The target is a glycosyltransferase 61 catalytic domain-containing protein from Phytophthora rubi.

Target sequence: MMRDFRDEALRTMKVGAHKTDPKRCLVTVISRRPYGGRRIQRVWRNEDEILSQMRSDYKFAYRFGECEFQSLDFVNMTMHDQMQVMVDSDVVIGMHGAGMVNVMWTRPETLVVEIFPQRRWRWGYRNLCQYLGCSWREFRGGSDVFVQTTDPNDTGMDKRLWYDEWKRFFDPLFRDAIARLEQPFSSS

Starting minibinder sequence: SEKEEIEKLEKRIKKFQDAIEKLDEANDEKDNSKDSEEQNEKLYKILEEVVKEFEKFEKALAKANS

Backbone model:
Amino acid sequence: MMRDFRDEALRTMKVGAHKTDPKRCLVTVISRRPYGGRRIQRVWRNEDEILSQMRSDYKFAYRFGECEFQSLDFVNMTMHDQMQVMVDSDVVIGMHGAGMVNVMWTRPETLVVEIFPQRRWRWGYRNLCQYLGCSWREFRGGSDVFVQTTDPNDTGMDKRLWYDEWKRFFDPLFRDAIARLEQPFSSS
Amino acid sequence: SEKEEIEKLEKRIKKFQDAIEKLDEANDEKDNSKDSEEQNEKLYKILEEVVKEFEKFEKALAKANS
């Protein structure tokens, strides 16, 4: 039932189907970026560093083309474009938060990685993936970064990741995702 | 018009997503033995909102596809 409504909504919004393009593997980081002097919670402090290292390691991991790594802040995107990015992505990564609701638009078996503070447990987007078919994984490594704040509703917890720890977690998941992407084009 | 119905659908999708986000955030509250009944009532209200917004989303989708 929910999958039928998801699919009909994509069609009604005129979101294009994922084009099978053997020349590309697309990885999307849903970014949380401060704006207008406002602090937001659960910022991935070294996102750019980790993204750069992933690009270096994985650019040519896909046999039929390059792996593209992008970081997008959805605040300035239309709903259509947010939906289209999710449909096109082979892997989606993000800090736990509001932007992760967009995984509802991913294709079945899309790898979804949600990054958490070490002691925060939320299952809303795991449950969403269970209903809609995405392959959800959590990552709790790295370090929680305490941020001083006067706002009582702000927990002050951001994240910094260590690339070698991240890679030990991510590499097998990503290689499996690439193998699935390659399967239609592989003779056996 | 088709444009107006699409805009209404976008609004309902956004409200539904907001309700899902609210439900997910509500699971962050720690067990507070003094307020267990109050915490349950808060969660039930948020669940009601999720159901209401899903029903509005369904209705808007049906209209946009008529």

All structures and binding effects here are computed, not measured, and may be mistaken.

What does E21R do to target engagement, compared with the starting design?

Prediction: Probably weaker engagement. Glu21, in the binder's first helix, lies against the target's Val101. With arginine, no reliable pose emerges, perhaps because a long, positive side chain suits this nonpolar spot poorly. The swap is dropped.

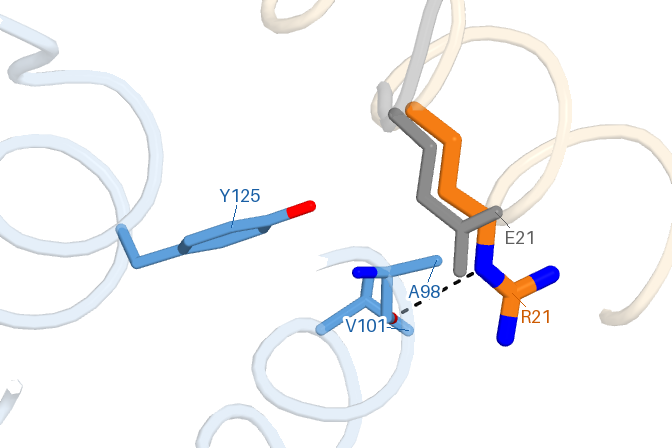
E21R near target Ala98, Val101 and Tyr125, with the old side chain gray, the new one orange and target residues blue. Each close-up shows one of several predicted models, with close polar atoms joined by dashes; the description keeps to bonds found in a majority of the models.

Does Q17R/E21D/E25D gain or lose affinity relative to the best design so far?

Prediction: It loses a great deal. In the first helix, Gln17 rests on target Val101 and Met104, Glu21 touches Val101, and Glu25 forms salt bridges with target Arg42 and Arg120. The variant cannot be placed with confidence. Shorter acids may fall short of their partners, but no single swap can be blamed, and none is kept.

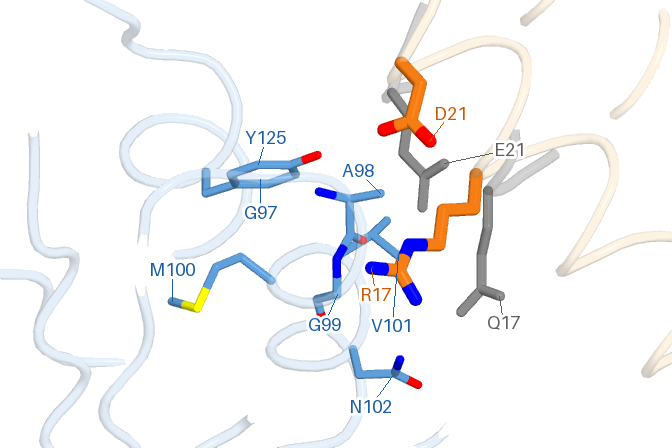
Q17R and E21D laid onto the earlier pose, near target Ala98, Val101, Asn102 and Tyr125.

Is the E58I version a better binder than the best design so far?

Prediction: No, it is a far poorer one. Glu58, in the binder's second helix, leans on target Phe5. Isoleucine might seem a natural partner for an aromatic ring, yet the pose becomes uncertain. The old contact does not explain this, and Glu58 stays.

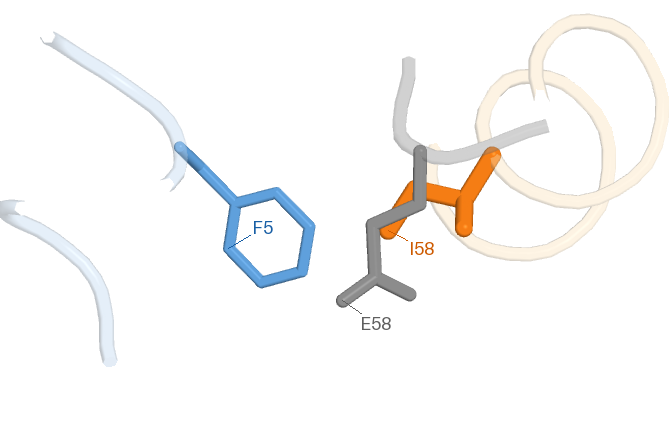
E58I laid onto the earlier pose, beside target Phe5.

Is binding lower or higher after I20R?

Prediction: Much lower. Ile20, in the first helix, makes a hydrophobic contact with target Val101, and the arginine variant has no dependable pose. Burying a charge against valine is probably costly, so Ile20 stays.

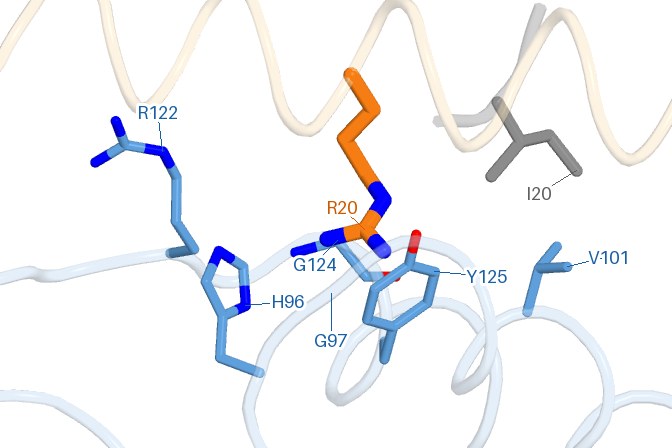
I20R laid onto the earlier pose, near target His96, Val101, Arg122 and Tyr125.

What follows from E21I for target engagement?

Prediction: Probably stronger engagement. Where the binder's glutamate touched only target Val101, isoleucine covers Ala98 as well. A compact, nonpolar side chain seems to match this helical patch, enough to outweigh the loss of the salt bridge from binder Glu25 to target Arg42. E21I is carried forward.

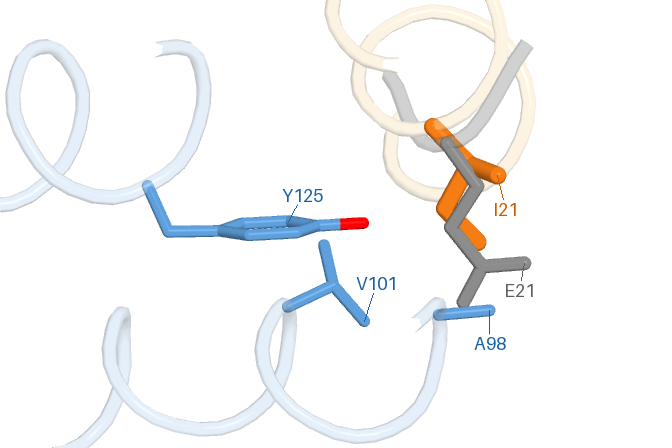
E21I beside target Ala98, Val101 and Tyr125.

Does K22Q gain or lose affinity relative to the best design so far?

Prediction: Neither, to any clear degree. At this first-helix position, neither lysine nor glutamine holds a lasting contact with the target. Binder Asn40 picks up hydrogen bonds with target Asn127 and Tyr131, without evident benefit. The swap is not adopted at this step.

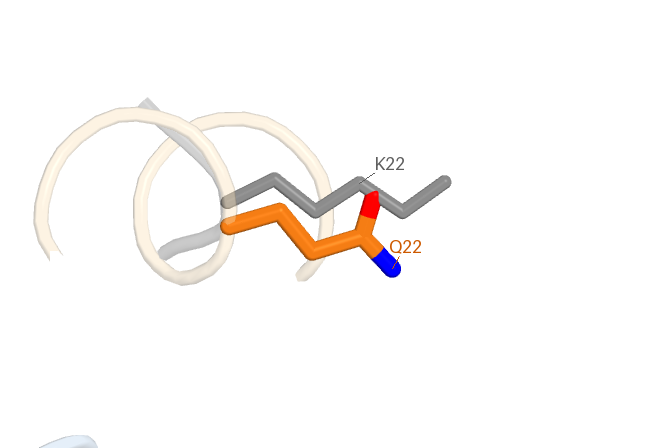
K22Q, with no target residue close enough to draw.

Does E10L make a better binder than the best design so far?

Prediction: No, a poorer one. Glu10, in the first helix, sits against target Met13 and Met79, and leucine does the same. The binder's loop even gains contacts, through Glu29 and Asn32 with target Trp123 and through Asn32 with Arg126. These contacts do not account for the decline, and Glu10 stays.

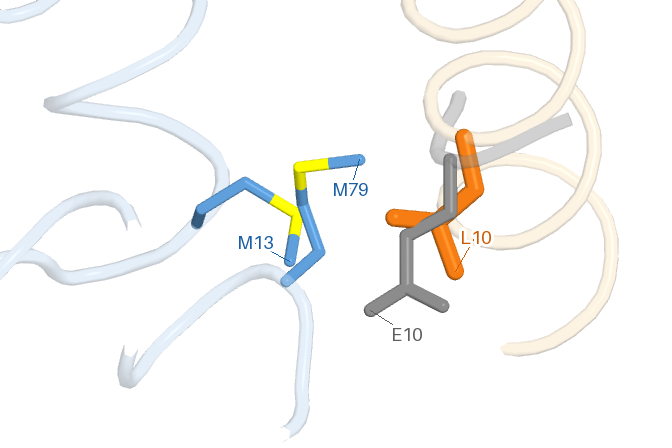
E10L beside target Met13 and Met79.

Is binding lower or higher after E2D/E10P/I21L?

Prediction: Far lower. Along the first helix, Glu2 pairs with target Lys14, Glu10 meets Met13 and Met79, and Ile21 covers Ala98 and Val101. The variant yields no trustworthy pose. Proline disrupts helices and is a plausible cause, but this step does not separate the swaps. All are dropped.

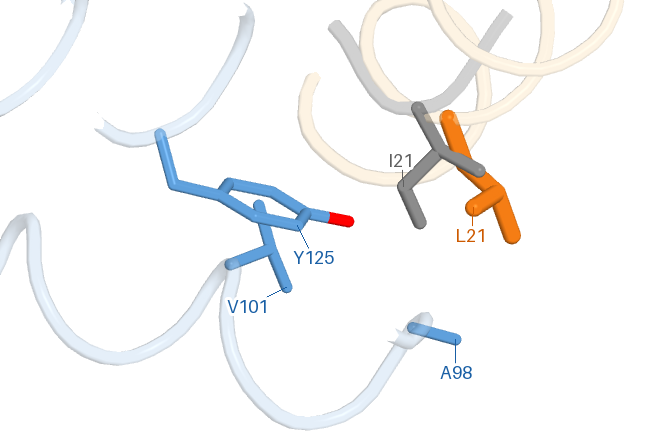
I21L beside target Ala98, Val101 and Tyr125.

How does Q17I affect target engagement?

Prediction: Probably much weaker engagement. The binder's Gln17 rests on target Val101 and Met104, and with isoleucine the placement becomes unreliable. Although those partners are nonpolar, the site may need glutamine's unbranched stem or its neutral polar tip. Gln17 stays.

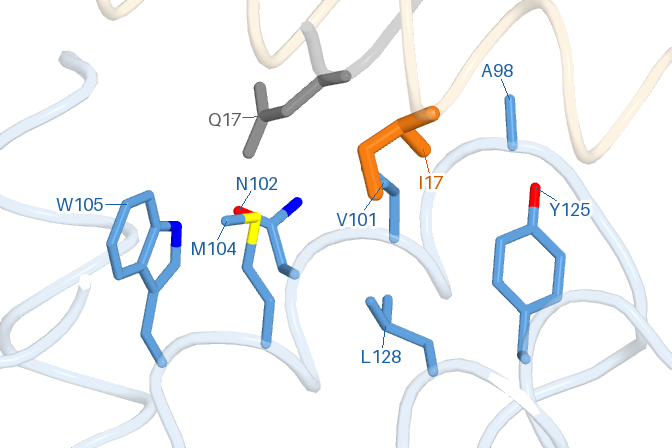
Q17I laid onto the earlier pose, near target Val101, Asn102, Met104 and Trp105.

Does E10F gain or lose affinity relative to the best design so far?

Prediction: It loses heavily. A rigid ring replaces the binder glutamate that lies against target Met13 and Met79, and no convincing pose results. Together with the leucine result, this suggests that a more hydrophobic residue is not what the position needs. The swap is dropped.

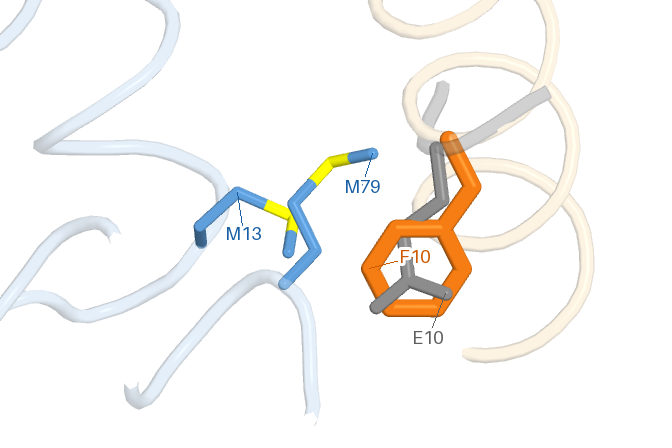
E10F beside target Met13 and Met79.

Is K22Q/D28N/F57A a better binder than the best design so far?

Prediction: Yes, it is the better binder. Gln22 remains clear of the target. In the binder's loop, Asn28 still lies against target Arg122, with a hydrogen bond replacing aspartate's salt bridge. In the second helix, Ala57 gives up phenylalanine's contact with target Ala9.

Binder Ile13 now reaches target Ala9 and Met13, and binder Phe16 reaches Phe5, while binder Leu9 leaves Met13. Removing the ring may let the first helix settle differently. K22Q alone made little difference, which points toward the other swaps without distinguishing them. All three are carried forward.

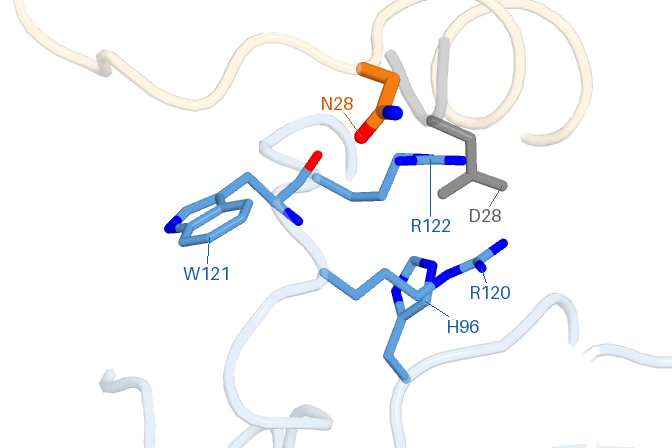
D28N near target His96, Arg120, Trp121 and Arg122.

Is binding lower or higher after N40K?

Prediction: Higher. In the second helix, Asn40 touches and hydrogen-bonds to target Tyr131. Lysine stays against that residue, now with a backbone hydrogen bond, and its longer stem may suit the ring.

Elsewhere, binder Leu9 regains target Met13, binder Ser36 hydrogen-bonds to Gln130, and binder Phe54 meets Glu8. Binder Glu2 loses its salt bridge to target Lys14, and binder Asp24 and Asn28 lose hydrogen bonds with Arg122. The benefit may therefore come from the wider rearrangement. N40K is carried forward.

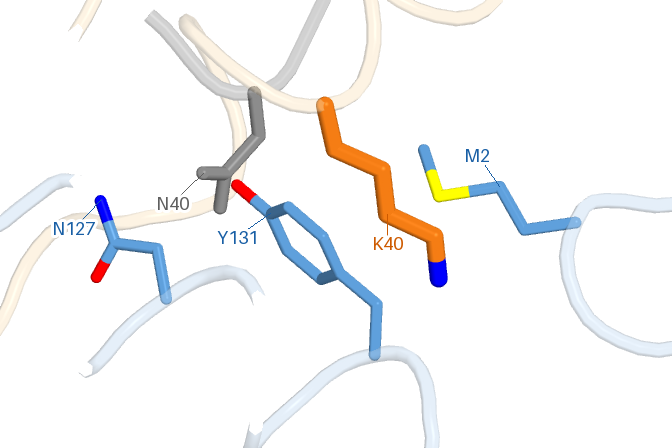
N40K near target Met2, Asn127 and Tyr131.

What does D31E mean for target engagement?

Prediction: Probably weaker engagement. Asp31, in the binder's loop, has no persistent target contact, and the longer glutamate only grazes target Trp123. Binder Asn32 gains a hydrogen bond to target Arg126, but binder Leu9 slips off Met13. Aspartate may support the loop's shape better, so it stays.

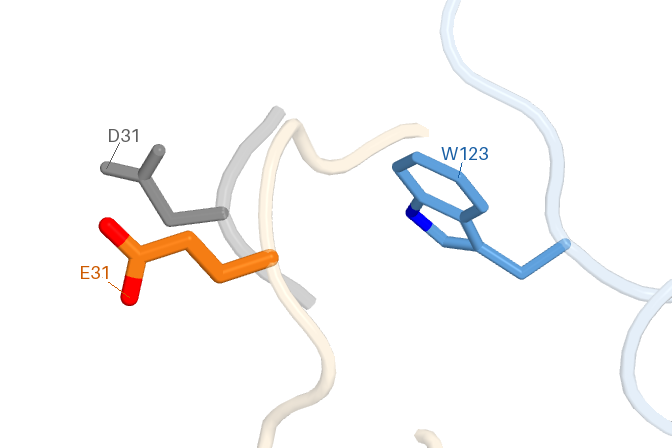
D31E beside target Trp123.

Does E10R gain or lose affinity relative to the best design so far?

Prediction: It loses a lot. Arginine keeps glutamate's contacts with target Met13 and Met79, but binder Leu9 parts from Met13 and binder Glu58 no longer rests on target Thr12. Every replacement tried here removes a negative charge and fares worse, so that charge may matter, although no salt bridge shows why. Glu10 stays.

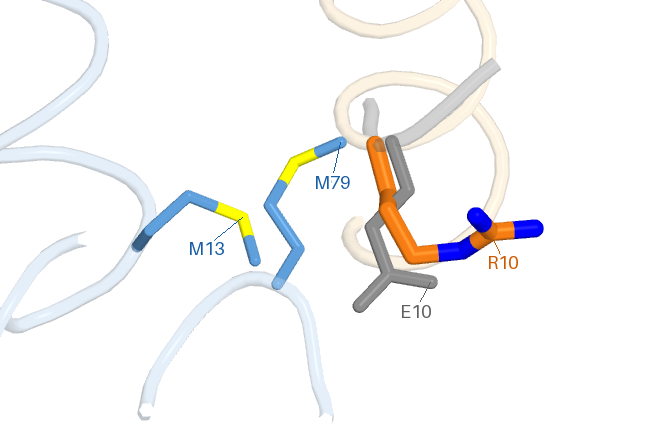
E10R beside target Met13 and Met79.

Is the E58K version a better binder than the best design so far?

Prediction: No, they are on par. Binder Glu58 now lies against target Glu8 and Thr12, hydrogen-bonding to the threonine. Lysine turns the like-charge pairing with Glu8 into a salt bridge, but loses that hydrogen bond and approaches the target's positive Arg11. Binder Glu55 also comes close to Glu8. These effects may cancel, and the swap is not kept.

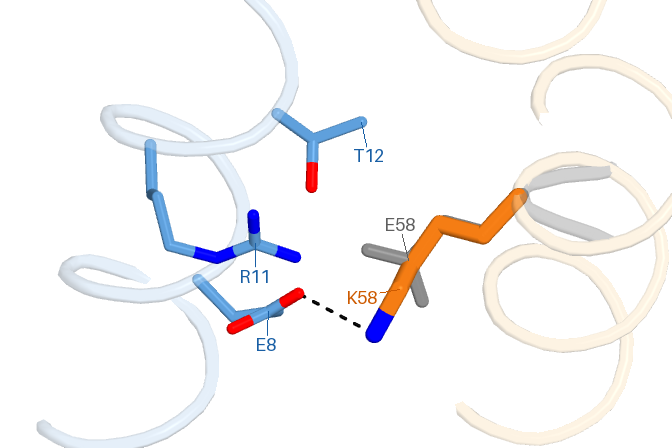
E58K near target Glu8, Arg11 and Thr12.

The best design overall carries E21I/K22Q/D28N/F57A/N40K. It is predicted to bind far better than the starting design, with a confidently modelled interface.

Final sequence: SEKEEIEKLEKRIKKFQDAIIQLDEANNEKDNSKDSEEQKEKLYKILEEVVKEFEKAEKALAKANS

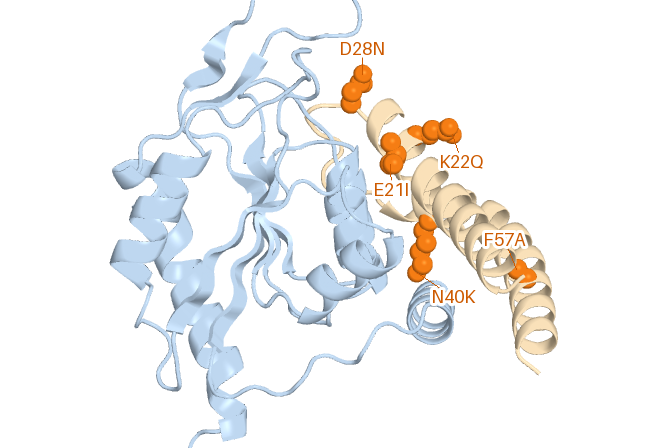
The final complex, with the target pale blue, the binder pale orange and side chains that differ from the start as orange spheres.

The predictions favor a largely nonpolar core. In the binder's first helix, Leu9, Ile13 and Phe16 together cover target Phe5, Ala9, Thr12, Met13, Met79, Met104 and Trp105, while Ile20 and Ile21 meet the patch around Val101. In the second helix, Leu43, Tyr44, Leu47, Val50, Val51 and Phe54 line the target's stretch from Met1 to Thr12, though these were never varied.

Polar side chains also have a place in the modelled interface. Glu10 and Gln17 are preferred despite their nonpolar partners, and Lys40 is favored beside target Tyr131. Binder Asp24, Asn28, Glu29, Lys30 and Asn32 follow the target from Trp121 to Arg126. Asn28 and a small Ala57 are supported only as part of a combination, and position 58 accepts either glutamate or lysine.

The predictions argue against arginine at binder positions 10, 20 and 21, leucine or phenylalanine at 10, isoleucine at 17 or 58, and lengthening Asp31 to glutamate.